The binder covered a patch of strands and connecting loops, with hydrophobic side chains lying beside exposed backbone. This surface belonged to the peptidase C14 caspase catalytic subunit p20 from Cyanobacteriota, and the sequence used may represent a single domain of that protein.

Target: MNIWQRDGKWLRTLSGHQGTVRDVSFSPDGKIIATASFDHTVKLWRISDGTLIKTINAHSAEVYSVSWSADGQMIASGSADKTVKIWRVSDGQLLKTLSGHNGDVNSVSFSPDGQTIASGSADKTIKIWRISDGLC

Starting binder: MMEFLLSILDFAQSSPPVLSKKDLKEVFKAAAKLIKAMLNESPEIKKRTKELKKVALKAFKKAGSKKAKELVKRAKQLQ

Folding the sequences together gives this model.
């Protein structure tokens, strides 16, 4: 069974970030939560017991947004460092850095087919990136 | 409030075929917003709880299982 019936320890465990948590996103199968924080990291947590799976030192500035690919194998992060980064979930490896915005990247989202990422920025633009070539 | 959130997540994980992919996604989106508010100790916790209730009730009523009916009953008792 699950340990979610206990007191608030689960949420206390998730509070390991050292800054505001700006975005929280469930994996497509609901088993993992990704959290994006002003502490420049993305953290992955197992839902069943609240265990920290991985800390990704994702960006050189605040992380504003995190999104999962539909197959759960990748995550995308958007940051005040003006980049979008794509990470492999299984090992936390950086797959791509998407540069081109001139302001904070406030939101990122994978397309349902996993072939593009949309990013919204404080530079007042939305960019669509094709993942195979990293271009807008 | 904590027990309500955890019960919804437990149901969503224990019975994926009962909810459509669309309904499950909406429940997860609402739950994520509530978790974010709780982690940041935001004054929006009450608002996000109401939003999760609404989304979960809609999804669980369509599912109709014993577990879904119990969660609907518990949700109606919460504020």
């Amino acid at each position: 069974m699950n340990i979610w019936q206990r007191d608030g320890k689960w949420l206390r465990t998730l509070s390991g970030h050292q800054g505001t948590v700006r975005d929280v996103s469930f994996s497509p199968d609901g088993k993992i939560i990704a959290t994006a924080s002003f502490d420049h990291t993305v953290k992955l947590w197992r839902i069943s017991d609240g265990t920290l799976i991985k800390t990704i030192n994702a960006h050189s500035a605040e992380v504003y947004s995190v999104s999962w690919s539909a197959d759960g194998q990748m995550i995308a992060s958007g940051s005040a460092d003006k980049t979008v980064k794509i990470w492999r979930v299984s090992d936390g490896q950086l797959l791509k850095t998407l540069s081109g915005h001139n302001g904070d990247v406030n939101s990122v989202s994978f397309s349902p087919d996993g072939q593009t990422i949309a990013s919204g920025s404080a530079d007042k633009t939305i960019k669509i990136w094709r993942i195979s070539d990293g271009l807008c | 409030m904590m027990e309500f959130l955890l019960s919804i997540l437990d149901f969503a994980q224990s019975s994926p075929p009962v909810l459509s992919k669309k309904d499950l996604k909406e429940v997860f989106k609402a739950a994520a917003k509530l978790i974010k508010a709780m982690l940041n100790e935001s004054p929006e916790i009450k608002k996000r709880t109401k939003e999760l209730k609404k989304v979960a009730l809609k999804a669980f009523k369509k599912a109709g299982s014993k577990k879904a009916k119990e969660l609907v009953k518990r949700a109606k008792q919460l504020q």

The starting design, a 79-residue minibinder, met the target with its first two helices. Helix 1 touched the target's Trp4, Leu11, Phe26 and Gly30, while helix 2 ran across its Val21, Arg22, Val24 and Phe26. All structures and binding outcomes here were predicted by computer, and none was measured. Each mutant was made from the current lead, initially the starting design, and compared with it. Substitutions always refer to the binder.

## Mutant 1: Leu39Tyr

Leu39Tyr was predicted to be harmless, with no clear gain. On helix 2, leucine had rested against the target's Leu14 and Val21. Tyrosine kept those partners, reached Ser15 and His17, and formed hydrogen bonds to the backbone of Leu14 and His17. The new bonds may only have repaid the cost of taking polar groups out of water. The current lead kept its leucine.

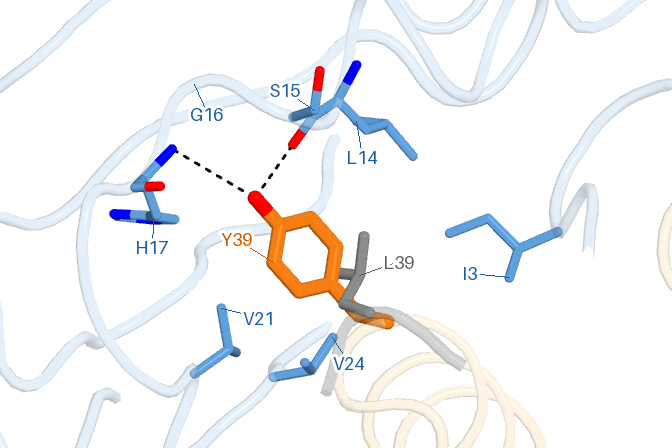
Leu39Tyr near target Leu14, Ser15, His17 and Val21, with the old side chain in gray, the new one in orange and target residues in blue. Dashes in these pictures mark polar contacts in a single prediction; the description keeps to bonds found in a majority of the models.

## Mutant 2: Asp10Glu

Predicted affinity stayed about level with Asp10Glu. Neither acid made a lasting contact with the target from this helix 1 position, although the binder's Met2 picked up a contact with target Trp4. Lengthening a side chain that had no partner, while keeping its charge, apparently mattered little. The substitution was not kept.

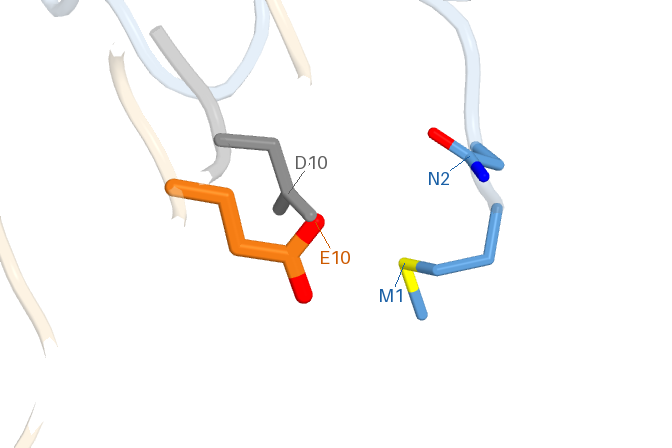
Asp10Glu, shown with target Met1 and Asn2.

## Mutant 3: Leu39Phe and Asn40Phe

Together, Leu39Phe and Asn40Phe were expected to reduce affinity sharply. In the current lead, Leu39 touched target Leu14 and Val21, while Asn40 lay against Val21 and hydrogen-bonded to its backbone. The mutant could not be placed reliably on the target, so its contacts were unknown. Phenylalanine's side chain cannot supply that hydrogen bond, and adjacent rings may have crowded the end of helix 2, but the blame could not be assigned to either substitution. Both were dropped.

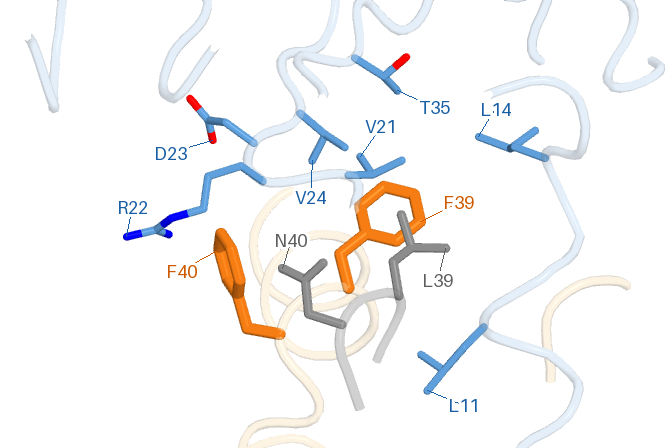
Leu39Phe and Asn40Phe, with target residues including Leu14, Val21 and Arg22.

## Mutant 4: Asn40Tyr

Asn40Tyr on its own was predicted to be very harmful and was discarded. Asparagine's short amide had bonded to the backbone of target Val21, whereas the tyrosine mutant had no dependable binding position. Tyrosine can form hydrogen bonds too, but its hydroxyl sits at the far end of a rigid ring, probably out of place for this one. A poor fit for rings at position 40 could also account for the preceding result.

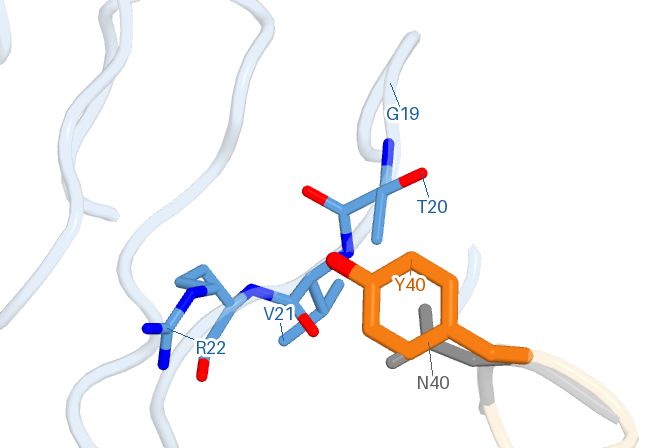
Asn40Tyr laid onto the earlier design's pose, beside target Gly19, Thr20, Val21 and Arg22.

## Mutant 5: Leu39Met

With Leu39Met, predicted affinity increased, and this mutant became the current lead. Methionine retained leucine's contacts with target Leu14 and Val21 and extended to Thr35 and Trp45. The binder shifted on the surface, and its Ile35 gained a contact with target Ile33.

A flexible, unbranched side chain could plausibly reach into this hydrophobic recess, where sulfur would suit the tryptophan ring. Tyrosine had also added contacts, but toward the loop around His17 and without predicted benefit, suggesting that the kind of surface reached mattered more than the amount.

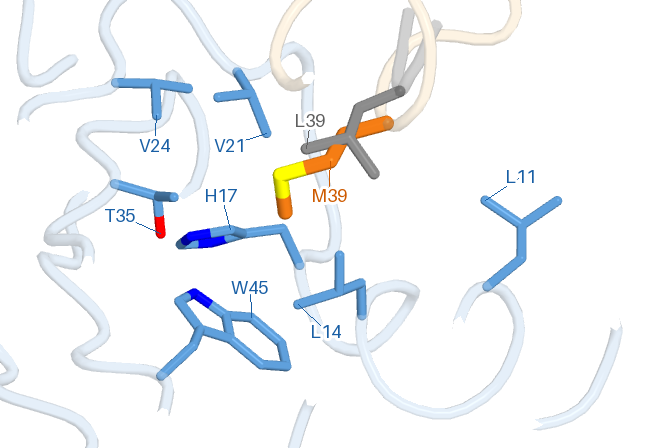
Leu39Met among target Leu14, Val21, Thr35 and Trp45.

## Mutant 6: Lys36Asp

A large decrease in predicted affinity followed Lys36Asp. On helix 2, lysine had lain along target Arg22 and Val24 and donated a hydrogen bond to the Arg22 backbone. The mutant's placement was too uncertain to interpret. An acid might seem the better partner for arginine, but the bond had been to the backbone, and aspartate has neither lysine's reach nor its donor group. Lys36 stayed.

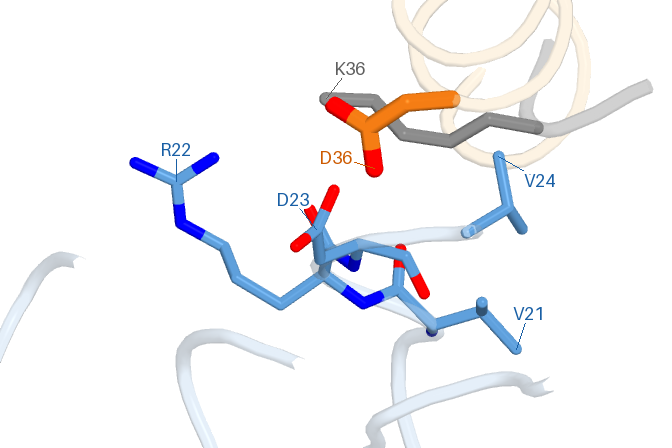
Lys36Asp next to target Val21, Arg22, Asp23 and Val24.

## Mutant 7: Glu3His

Glu3His was expected to leave affinity essentially unchanged. Glutamate, near the start of helix 1, had no stable partner on the target. Histidine touched and hydrogen-bonded to target Arg6, and its backbone bonded to Asp7. Such polar contacts at the edge of an interface compete with water, which may explain why they added so little. The current lead retained Glu3.

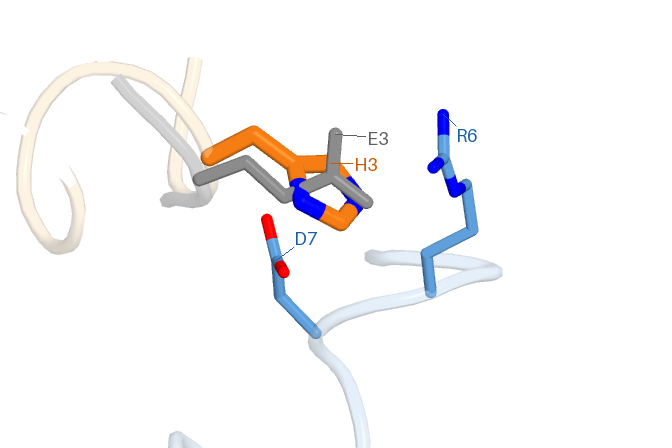
Glu3His with target Arg6 and Asp7.

## Mutant 8: Phe28His and Ala75Val

The pairing of Phe28His with Ala75Val was predicted to be helpful, and both were carried forward in the current lead. On helix 2, Phe28 had touched target Phe26 and Gly30, while histidine kept only the Phe26 contact. Position 75, on helix 4, had no persistent target contact as either alanine or valine.

The contacts did not explain the gain. A smaller, more polar ring may have suited the edge of the patch, or valine may have altered the binder's internal packing, but neither substitution was tested alone.

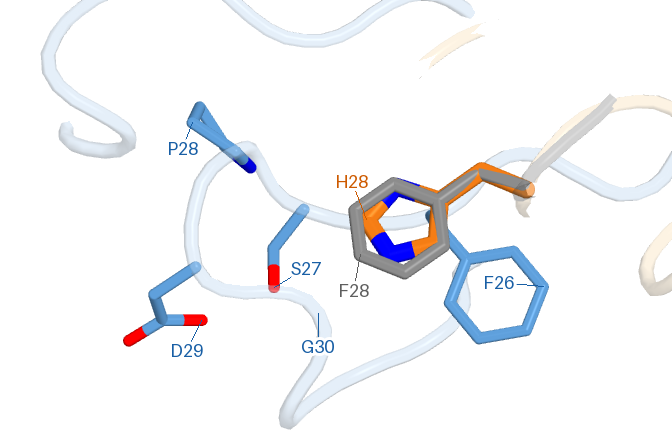
Phe28His beside target Phe26, Asp29 and Gly30.

## Mutant 9: Ile35Tyr

Ile35Tyr was expected to reduce affinity greatly and was set aside. From the middle of helix 2, isoleucine had nestled among target Val24, Phe26 and Ile33. With tyrosine, no trustworthy arrangement of the complex emerged. This closely fitted, nonpolar site probably had little room for a long ring and no good partner for its hydroxyl.

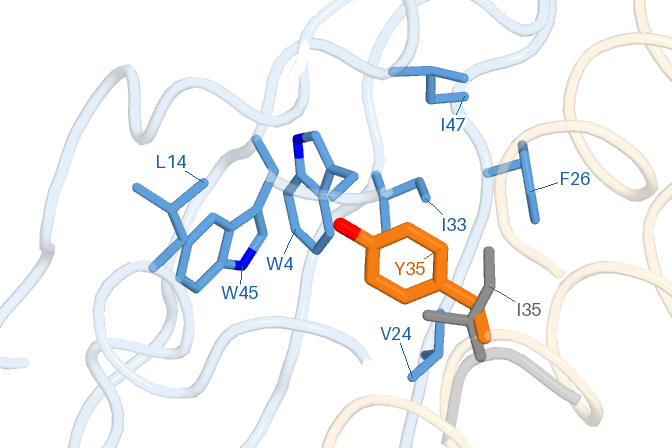
Ile35Tyr among target residues including Val24, Phe26 and Ile33.

## Mutant 10: Glu3Trp and Ile35Tyr

Predicted affinity fell steeply when Glu3Trp was combined with Ile35Tyr. Glu3 had only grazed target Arg6 and Asp7, while Ile35 had occupied the hydrophobic site formed by Val24, Phe26 and Ile33. Again the binder could not be positioned with confidence. Ile35Tyr alone had done similar damage, so tryptophan evidently offered no rescue, although its own effect remained unknown. Neither was kept.

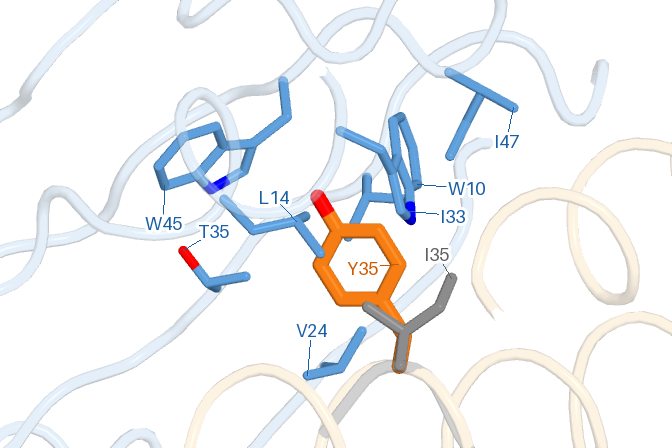
Ile35Tyr as part of the double mutant, with target residues including Val24, Ile33 and Trp45.

## Mutant 11: Lys36Asp

Lys36Asp, now made in the lead carrying His28 and Val75, was again predicted to be very harmful. This time the contacts could be read: aspartate still touched target Val24 but had lost lysine's contact with Arg22 and the hydrogen bond to its backbone. That supported the inference that length and a donor group mattered here. The nearby target Asp23 may also have disfavored another negative charge. Lysine was retained.

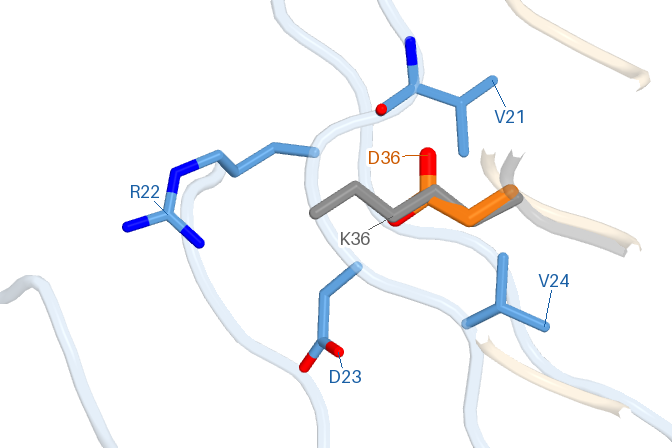
Lys36Asp in the later lead, alongside target Arg22, Asp23 and Val24.

## Mutant 12: Gln13Asp

Gln13Asp made little difference to predicted affinity. On helix 1, glutamine had touched target Gly30 and hydrogen-bonded to its backbone, while aspartate kept the contact without the bond. Unlike the backbone bonds made from helix 2, this one appeared dispensable, perhaps because water could readily replace it at the loop. The current lead did not change.

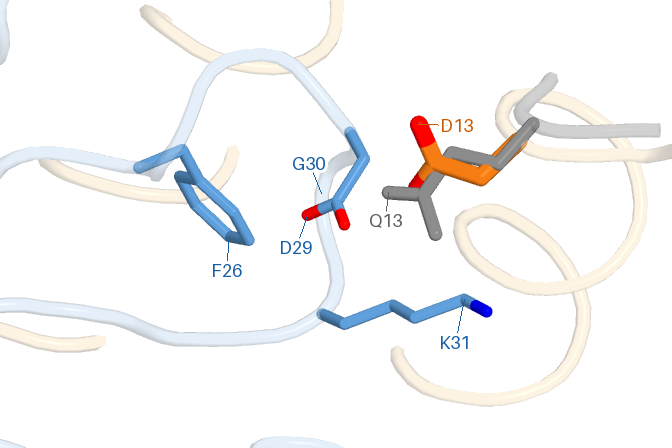
Gln13Asp near target Asp29, Gly30 and Lys31.

## Mutant 13: Ala32Tyr

For Ala32Tyr, predicted affinity decreased drastically. Alanine's methyl group had sat against target Val24 and Phe26, and the tyrosine mutant found no convincing position on the target. Helix 2 seemed to pass so close to the strand here that a large ring would push the two apart. Alanine was kept.

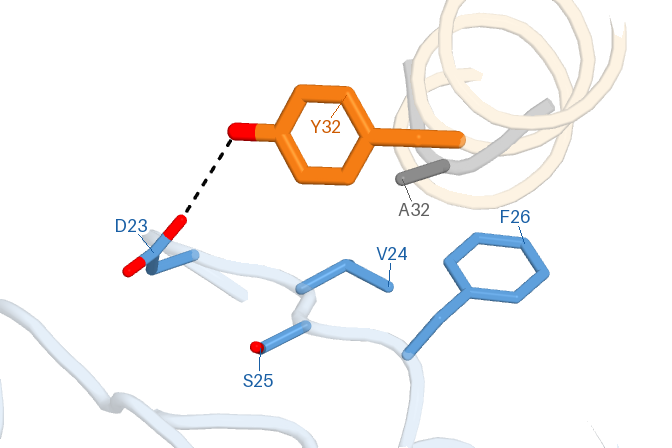
Ala32Tyr with target Asp23, Val24, Ser25 and Phe26.

## Mutant 14: Leu52Phe

Leu52Phe was expected to enhance affinity substantially, and the mutant took over as the current lead. Neither residue at this helix 3 position made sustained contact with the target, yet the binder's placement changed. Its Met2 gained contacts with target Thr13 and Leu14, its Glu3 formed a hydrogen bond to Thr13, and its Leu9 lost contact with Ile47.

The effect therefore appeared indirect. The larger ring may have changed how the binder's helices fitted together, presenting the start of helix 1 more favorably to the target.

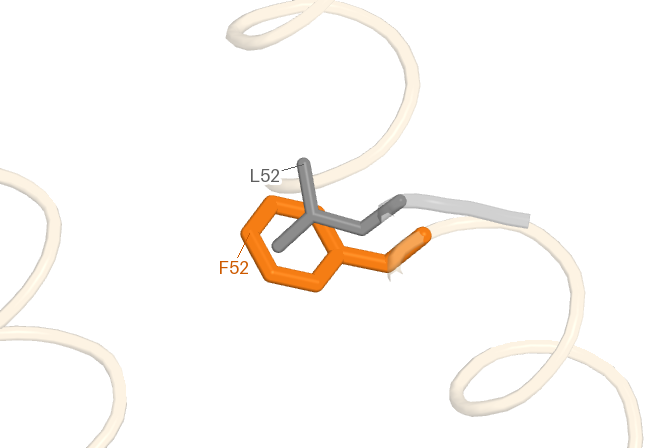
Leu52Phe, with no target residue close enough to be drawn.

## Mutant 15: Met2Phe

Met2Phe was predicted to be harmful and was not adopted. Methionine had lain against target Thr13 and Leu14, whereas phenylalanine touched Trp10 and Leu14. The binder's Glu3 also lost its contact and hydrogen bond with Thr13, and its Leu6 lost contact with Leu14. The rigid ring seemed to disturb the fit of helix 1, costing more than the tryptophan contact returned.

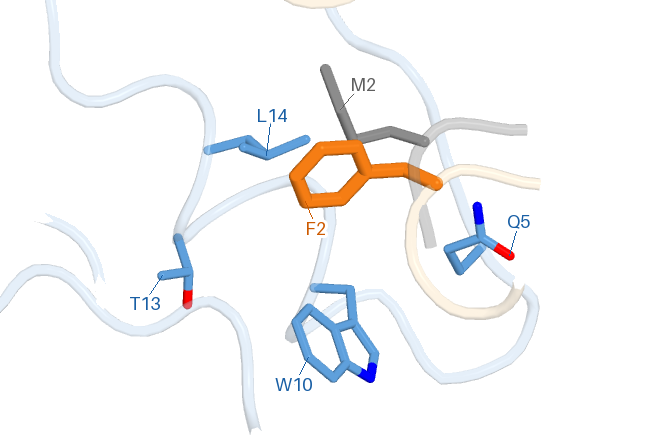
Met2Phe among target Gln5, Trp10, Thr13 and Leu14.

## Mutant 16: Ala31Val

Ala31Val was expected to reduce affinity by a wide margin, so the current lead stood. Both residues touched target Phe26 from helix 2, but with valine the binder moved. Its Met2 exchanged target Thr13 and Leu14 for Trp10, its Glu3 lost the hydrogen bond to Thr13, and its Leu6 gained a contact with Ile47. Even a small branch against Phe26 was apparently enough to displace the binder and undo contacts some distance away.

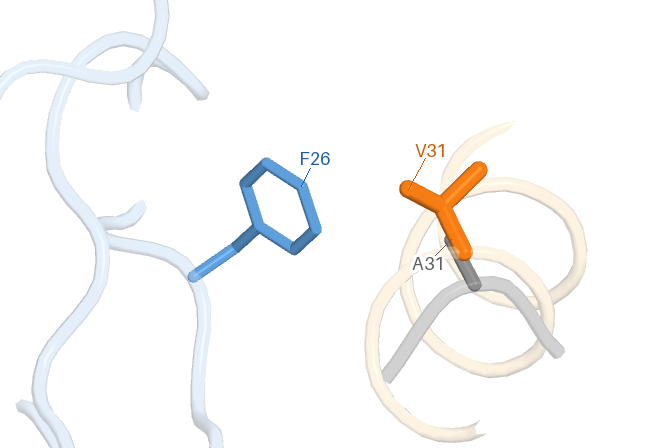
Ala31Val against target Phe26.

## The final design

The best design overall was mutant 14, which carried Phe28His, Leu39Met, Leu52Phe and Ala75Val. Its predicted binding was far stronger than that of the starting design, and its interface was modelled with confidence.

Final binder: MMEFLLSILDFAQSSPPVLSKKDLKEVHKAAAKLIKAMMNESPEIKKRTKEFKKVALKAFKKAGSKKAKELVKRVKQLQ

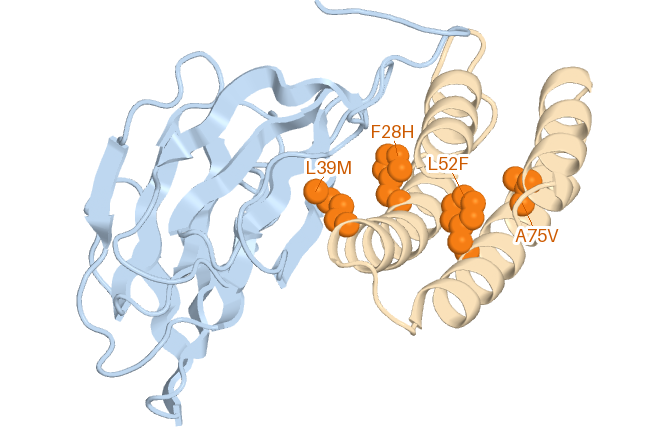
The whole final complex, with the target in pale blue, the binder in pale orange and side chains that differ from the start as orange spheres.

## What the predictions favored

The predictions favored a closely fitting helix 2 across the target's Val21, Val24 and Phe26. That meant small alanines at binder positions 31 and 32, an aliphatic isoleucine at 35, and a flexible methionine at 39 reaching target Thr35 and Trp45. Lys36 and Asn40 supplied hydrogen bonds to the backbone of target Arg22 and Val21.

On helix 1, methionine was preferred to phenylalanine at position 2, beside target Thr13 and Leu14, while the polar substitutions tried singly at 3, 10 and 13 mattered little. Away from the interface, phenylalanine at 52 was strongly favored, and His28 and Val75 were supported only as a pair.

The predictions argued against added bulk at 31, aromatic rings at 32, 35 and 40, and aspartate at 36. They rewarded a snug hydrophobic fit more than extra hydrogen bonds around the rim.